Designing a nanobody against IsdG

The target is the heme-degrading monooxygenase IsdG: MFIAMNRFRIAKGQEDAFERIWLGRDSRLAELPGFLGFHLLKGPAAEDHTLYASHSSWASRADFDNWTQSEQFRSAHSSSGAGAGPGLYLGPPQFEGFEVRQTVPAAA

The starting nanobody, numbered sequentially rather than by an antibody scheme, is: QVQLQESGGGLVQAGGSLRLSCAASGSVRNIISMGWYRQAPGKQREFVAISDLFFIFYAGSVKGRFTISRDNAKNTVYLQMNSLEPEDTAVYYCNVWNFTNQYWGQGTQVTVSA

Co-folded model of the target and the binder:
Amino acid sequence: MFIAMNRFRIAKGQEDAFERIWLGRDSRLAELPGFLGFHLLKGPAAEDHTLYASHSSWASRADFDNWTQSEQFRSAHSSSGAGAGPGLYLGPPQFEGFEVRQTVPAAA
Amino acid sequence: QVQLQESGGGLVQAGGSLRLSCAASGSVRNIISMGWYRQAPGKQREFVAISDLFFIFYAGSVKGRFTISRDNAKNTVYLQMNSLEPEDTAVYYCNVWNFTNQYWGQGTQVTVSA
Repeated sequence: MFIAMNRFRIAKGQEDAFERIWLGRDSRLAELPGFLGFHLLKGPAAEDHTLYASHSSWASRADFDNWTQSEQFRSAHSSSGAGAGPGLYLGPPQFEGFEVRQTVPAAA
Repeated sequence: QVQLQESGGGLVQAGGSLRLSCAASGSVRNIISMGWYRQAPGKQREFVAISDLFFIFYAGSVKGRFTISRDNAKNTVYLQMNSLEPEDTAVYYCNVWNFTNQYWGQGTQVTVSA
């Protein structure tokens, strides 16, 4: 299992605007082989930003890689300026990929 | 290992347009984001635009004038720069992120004359 994390520094006071952009997206992730789930995460606030992250889970690294080459990915990236707003982001996102080495499932 | 080749820089009058290209080669299957940074003389390198997993991001100073686009089949990112101002003068660097590694191009000079 592979987890992709993408972290965003959202300017103080822009949190609702950022979350609305995500709610309006059609990522088509549920169509993809090996897609296991997605979360938008709200993290700690700092002096000038609130940390957010996207968290997506995939059956394998290969399934994640195939998504980046897919029509679904291309379609989501065909719009110029989508998701960008003045003063919304304090800088570029930071990506981290994780291979899952242990899973402890919840009890039934 | 990813190699980057920028092109499209040059000299243009204020109000003009340029289109930058950056082609990635090598281990390109797992490219996550492609984008552009710039560095003006005597200043630190600054973010311009990035095409990421879910979003396109622009610096406030270029929003509405610059447009990033991406062709994953060619592993190429483009920056369309319209309404150029003298303050846009800088070396523009292609930046590519593949999983945990970053790669930088050699840079292409953009000069905007008054």

All structures and outcomes here are computed, not measured, and real binding may differ.

Is the Ser51→Thr/Phe54→Leu/Tyr58→Leu variant worse at binding than the starting design, our initial reference? Prediction: yes, it is worse. In the reference, CDR2 residue Phe54 nestles among the target's Trp22, Leu29, Phe38, Ser54 and Trp67, while Ser51 and Tyr58 only graze the surface. Leucine may underfill that pocket, but the variant has no reliable docking to inspect.

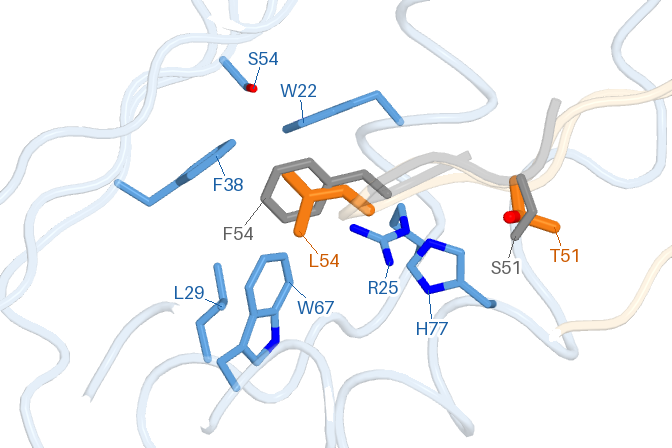
Phe54→Leu/Ser51→Thr near target Trp22, Phe38 and His77, with old side chains gray, new ones orange and the target blue. Here and below, any dashes link polar atoms that lie close in one sampled model; some don't hold up in repeat predictions, and the text doesn't count them.

Does the nanobody attach better after Ile32→Ala/Ser51→Asn? Prediction: no, it attaches less well. Ile32, in CDR1, rests against the target's Phe64 and Phe95, which alanine is probably too short to cover. The variant's placement is uncertain, and Asn51 could also contribute.

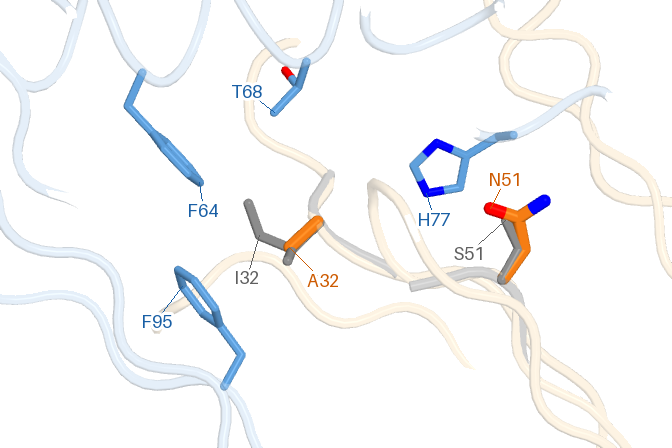
Ile32→Ala/Ser51→Asn, laid onto the reference pose, near target Phe64, Phe95 and His77.

Is Phe55→Leu/Phe57→Ile/Phe99→Val going to bind worse? Prediction: no, far better, and it becomes the reference. Leu55 keeps target Phe8, Ile21 and Trp22 but releases Phe18 and Arg25. Ile57 retains target Phe8, Tyr89 and Pro93. In CDR3, Val99 stays on target Arg61 and trades Phe2 and Gly97 for Phe95. Framework residues Tyr37 and Phe47 gain target Pro92 and Gly91, respectively, so smaller hydrophobic side chains may together let the nanobody settle closer.

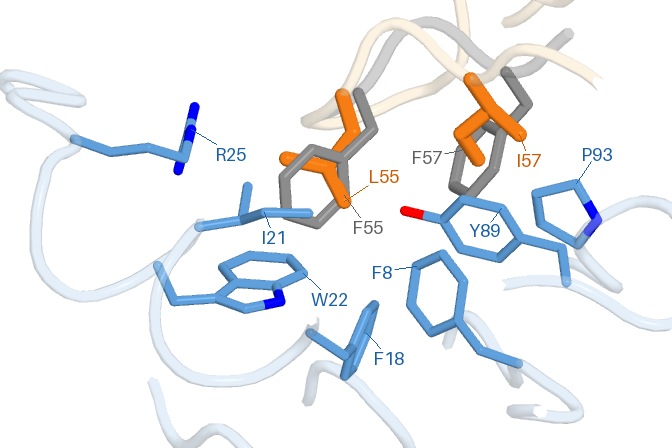
Phe55→Leu/Phe57→Ile near target Phe8, Ile21, Trp22 and Tyr89.

What affinity change is expected for Leu55→Gly/Ile56→Asn/Val99→Leu? Prediction: a large decrease, with no dependable pose. Glycine removes the side chain that met target Phe8, Ile21 and Trp22 and may loosen CDR2. The changes also disturb Ile56 on target His77 and Val99 on Arg61 and Phe95.

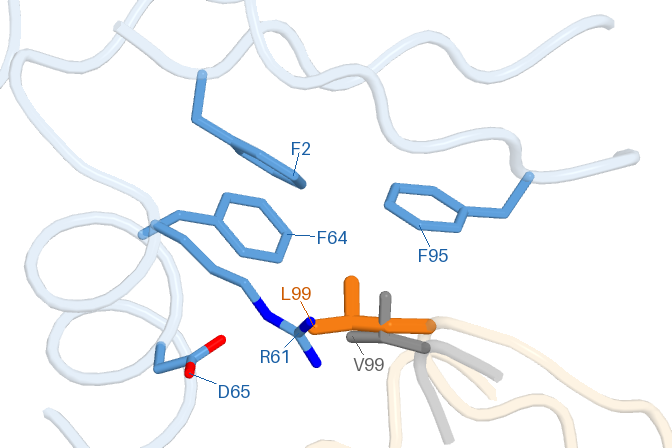
Val99→Leu near target Arg61, Phe64 and Phe95.

Is the Ile32→Leu/Phe54→Trp/Ile57→Val variant a weaker binder than the reference? Prediction: yes, much weaker. Leu32 keeps its partners, and Trp54 adds target Asn6 and Ser56 plus a hydrogen bond to target Ser54. The shorter Val57, however, loses target Phe8. That gap, or crowding by tryptophan, may outweigh the additions.

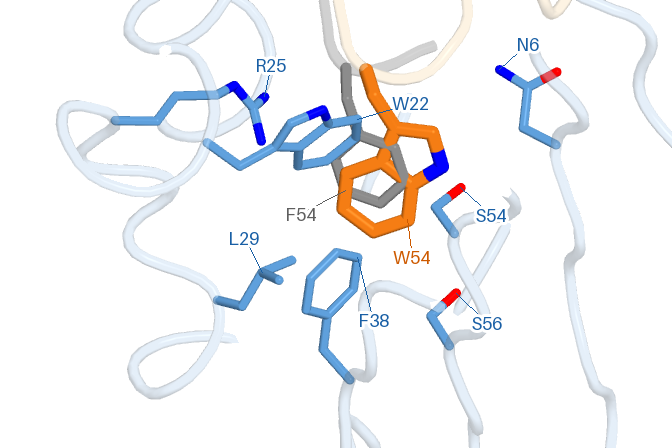
Phe54→Trp near target Asn6, Trp22, Ser54 and Ser56.

Does Ile32→Val/Phe54→Trp improve attachment? Prediction: no, it attaches less well. Val32 holds target Phe64 but loses Phe95. Trp54 again hydrogen-bonds to target Ser54, yet stops packing against Arg25. With Ile57 intact the setback is smaller, hinting that its shortening mattered, although position 32 differs too.

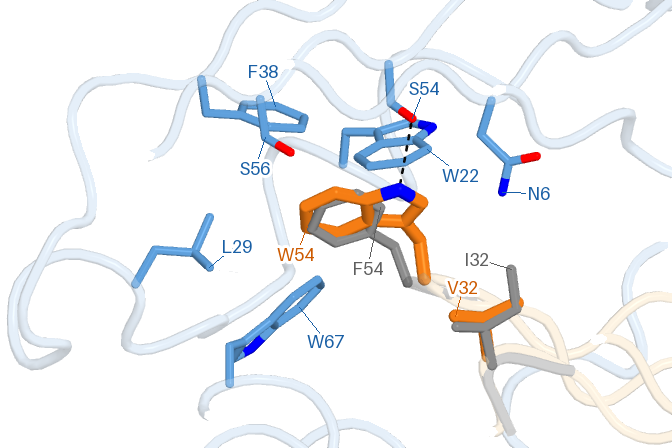
Phe54→Trp/Ile32→Val near target Trp22, Phe38, Ser54 and Trp67.

Will Ile57→Thr/Val99→Ile bind worse? Prediction: yes, far worse. Ile99 adds target Phe64, but Thr57 loses Phe8 and Pro93, keeping only Tyr89. A small, polar side chain seems a poor match for that cluster of rings.

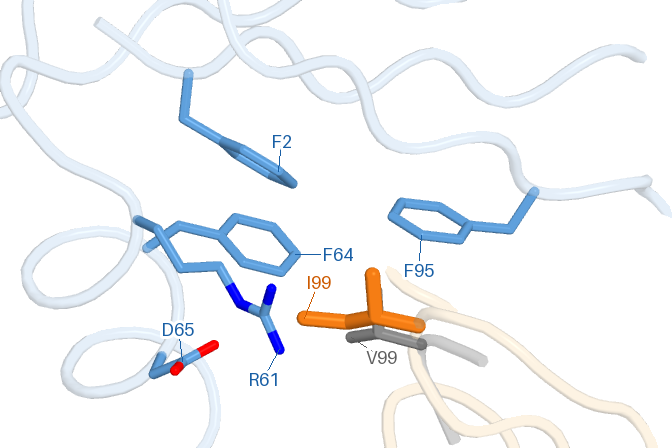
Val99→Ile near target Arg61, Phe64 and Phe95.

How should affinity change with Asp52→Ser/Ile57→Val? Prediction: a large decrease, and no convincing complex emerges. The reference's Asp52 hydrogen-bonds to target Asn6, makes a backbone hydrogen bond with His77 and lies against Pro93. Serine may fall short of Asn6, and valine at 57 has already lost target Phe8 in another variant.

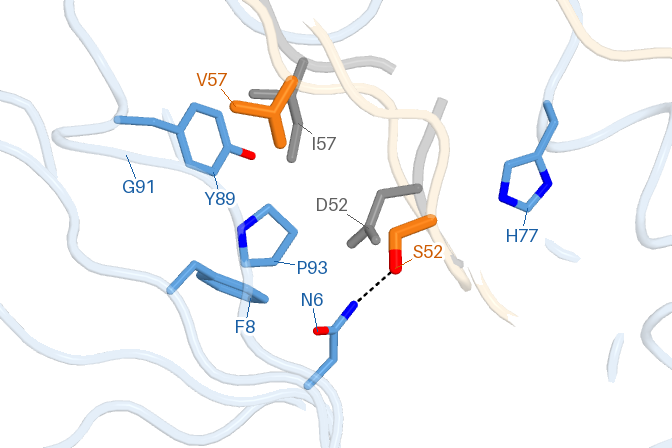
Asp52→Ser/Ile57→Val near target Asn6, Phe8, His77 and Pro93.

Is the Ser51→Tyr/Leu55→Ile variant worse at binding? Prediction: yes, much worse. Tyr51 gains packing against target His77, but Ile55 leaves Phe8, Ile21 and Trp22 for Tyr89, and the nanobody's Phe54 loses its backbone hydrogen bond with target Arg25. Either tyrosine's bulk or isoleucine's branching near the backbone could be shifting the loop.

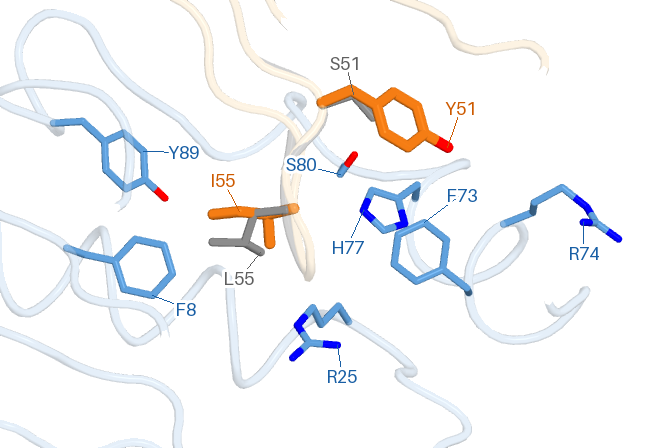
Leu55→Ile/Ser51→Tyr near target Phe8, His77 and Tyr89.

Does the nanobody hold on better after Asn30→Tyr/Asp52→Val/Leu55→Ile? Prediction: no, far less well, with no trustworthy docking. Asn30, in CDR1, only brushes the target, so the other changes are likelier causes. Valine cannot reproduce aspartate's side-chain hydrogen bonding to target Asn6, and Ile55 may again miss leucine's patch.

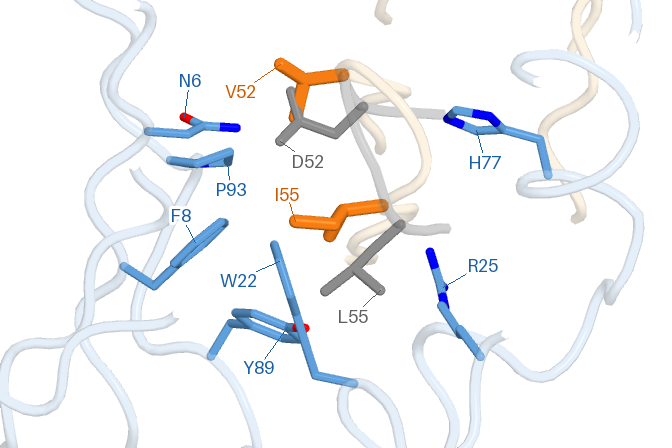
Leu55→Ile/Asp52→Val near target Asn6, Phe8 and Trp22.

Is Phe54→Trp/Leu55→Phe/Ile57→Phe going to bind worse? Prediction: yes, far worse. Trp54 hydrogen-bonds to target Ser54, Phe55 takes over packing against Arg25, and Phe57 keeps isoleucine's partners. Framework Phe47, though, loses target Gly91. The contacts explain little, but so many rings may prop the nanobody away.

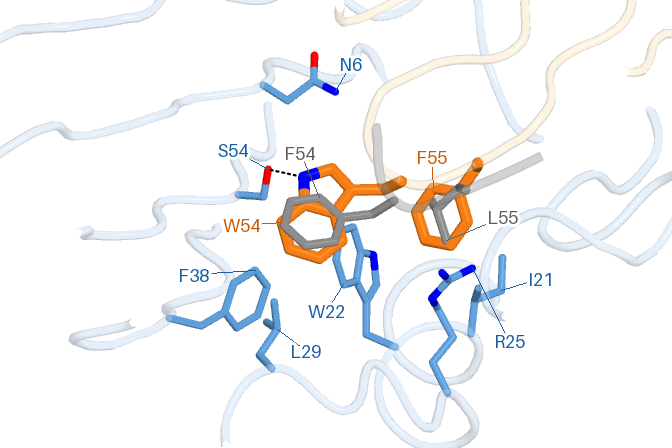
Phe54→Trp/Leu55→Phe near target Ile21, Trp22, Arg25 and Ser54.

What is the expected affinity change for Ile56→Asp/Trp97→Glu? Prediction: an increase, making this the reference. Asp56 only skims target His77, where isoleucine packed, and Glu97 grazes Phe95, replacing a CDR3 tryptophan with no lasting contact. Framework Lys63 gains a hydrogen bond to the backbone of target Gly83, while Leu55 loses target Phe8. These shifts do not clearly explain the gain.

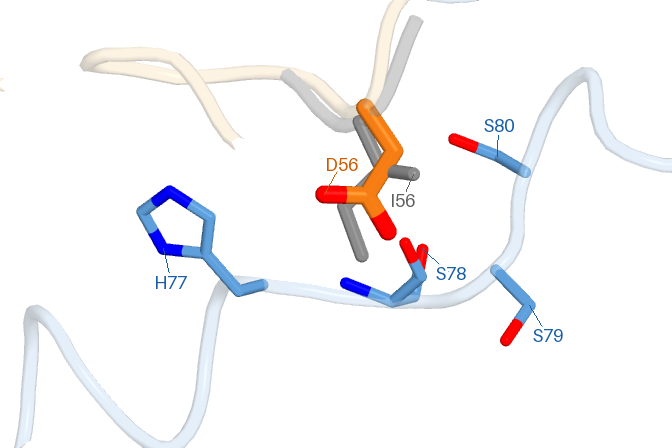
Ile56→Asp near target His77 and Ser80.

Is the Leu53→Val/Phe54→Tyr variant a poorer binder? Prediction: yes, it is poorer. Val53 keeps target Trp67 and Phe95 but no longer reaches Phe64. Tyr54 gains a hydrogen bond to target Ser56 and loses Leu29. The new bond apparently does not repay the lost hydrophobic packing.

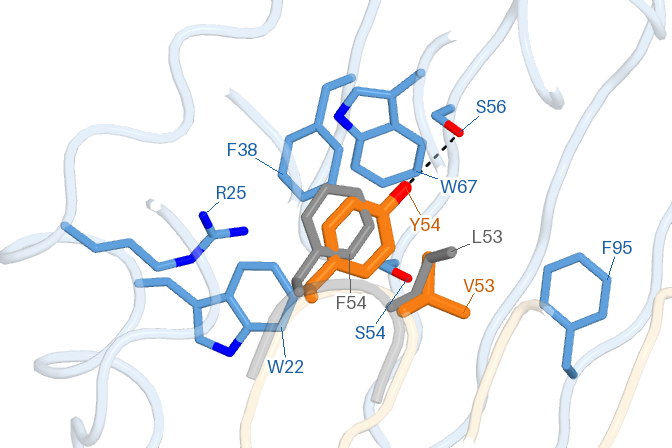
Phe54→Tyr/Leu53→Val near target Ser56, Trp67 and Phe95.

Does attachment improve after Phe54→Asp/Asp56→His? Prediction: yes, it improves, and this becomes the reference. Asp54 gives up much of phenylalanine's packing but hydrogen-bonds to target Asn6 and Ser54, touches Phe8 and Trp22, and makes a backbone hydrogen bond with Arg25. His56 restores packing against target His77. The aromatic pocket has polar groups that a carboxylate seems able to use, though either change could drive the gain.

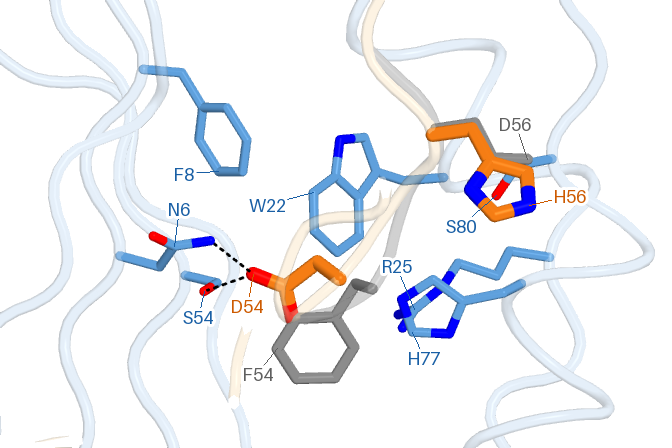
Phe54→Asp/Asp56→His near target Asn6, Ser54 and His77.

Will Ser51→Ala/Leu53→Glu/Tyr58→Ala bind worse? Prediction: yes, far worse, and its position on the target is unresolved. Leu53 sits against target Asn6, Phe64, Trp67 and Phe95, a largely hydrophobic spot where burying a charge is probably costly. Ala58 also removes the ring resting on target Ala82.

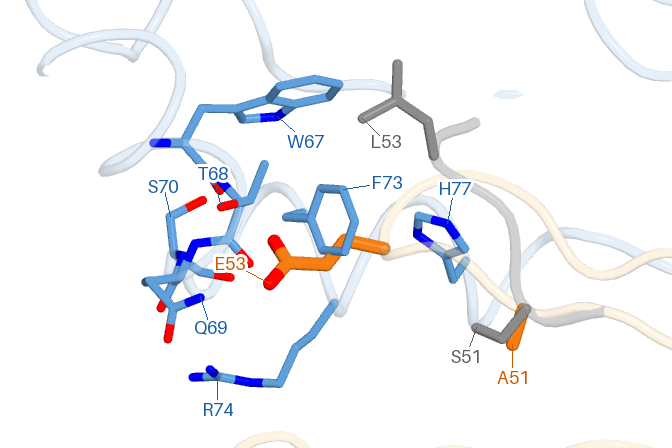
Leu53→Glu/Ser51→Ala, laid onto the reference pose, near target Trp67, Phe73 and His77.

Which way should affinity move with Ile57→Trp/Val99→His? Prediction: sharply down. Trp57 adds target Phe18, and His99 hydrogen-bonds to Asp65 but leaves Phe95. Elsewhere, the nanobody's Tyr37, Leu53 and Lys63 lose target Pro92, Asn6 and Gly83, respectively. Larger side chains may be winning local contacts at the expense of overall fit.

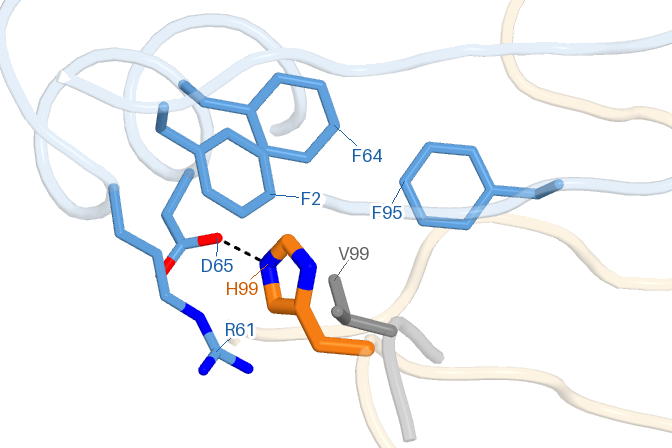
Val99→His near target Arg61, Asp65 and Phe95.

Is the Arg29→Leu/Asp54→Ser variant worse at binding? Prediction: yes, much worse. The nanobody's Leu29 loses arginine's backbone hydrogen bond with target Gln69. Its Ser54 keeps target Trp22 and Arg25 but lacks aspartate's hydrogen bonds to target Asn6 and Ser54, suggesting that a small hydroxyl cannot replace the carboxylate.

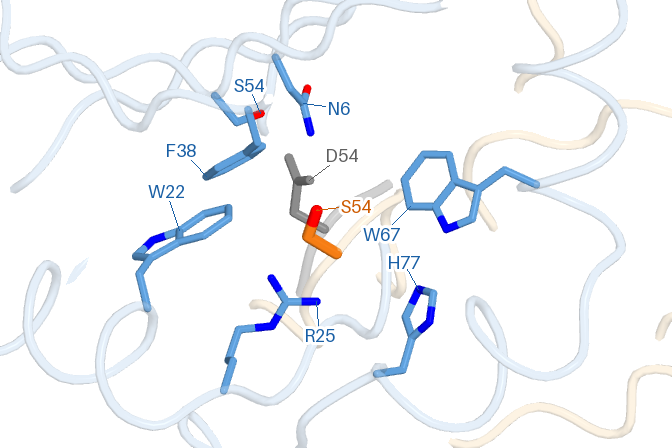
Asp54→Ser near target Asn6, Trp22 and Ser54.

Does the nanobody attach better after Arg29→Ser/Asp52→Glu/Asp54→Ser? Prediction: no, far less well. Ser29 merely grazes target Gln69. Glu52 keeps target Asn6 but loses the backbone hydrogen bond with His77, and the nanobody's Ser54 moves toward target Arg25, Ala76 and Ser80. Leu53 and Leu55 lose target Phe64 and Ile21, respectively, suggesting that CDR2 has slipped.

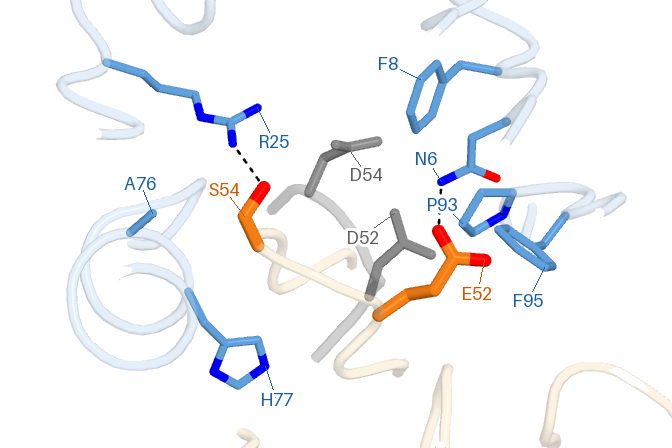
Asp54→Ser/Asp52→Glu near target Asn6, Arg25, Ala76 and His77.

The best design carries Phe54→Asp/Phe55→Leu/Ile56→His/Phe57→Ile/Trp97→Glu/Phe99→Val and is predicted to bind far better than the start, in a confidently modelled complex: QVQLQESGGGLVQAGGSLRLSCAASGSVRNIISMGWYRQAPGKQREFVAISDLDLHIYAGSVKGRFTISRDNAKNTVYLQMNSLEPEDTAVYYCNVENVTNQYWGQGTQVTVSA

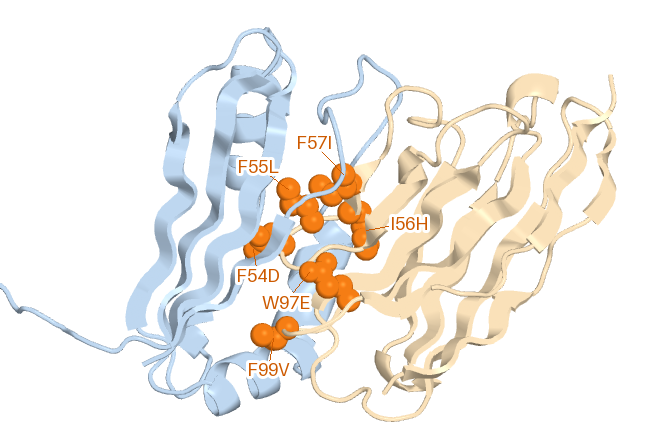
The final complex, with the target pale blue, the nanobody pale orange and changed side chains as orange spheres.

The predictions favor an interface carried by CDR2, although no change was tested alone. They favor aspartate at 52 for target Asn6 and His77, and aspartate at 54 for target Asn6 and Ser54. Around these belong medium-sized hydrophobic residues: Leu53 against target Phe64, Trp67 and Phe95, Leu55 against Ile21 and Trp22, and Ile57 against Phe8, Tyr89 and Pro93. Position 56 is more accommodating, with histidine resting on target His77.

Outside CDR2, the favored design keeps Ile32 and a compact Val99 on the patch around target Phe95, Arg29 by target Gln69, and framework Tyr37 and Phe47 on target Pro92. The predictions argue against tryptophan or serine at 54, rings or shorter side chains at 57, isoleucine or glycine at 55, a charge at 53 and replacing Asp52. Here, they reward a well-seated loop more than added bulk.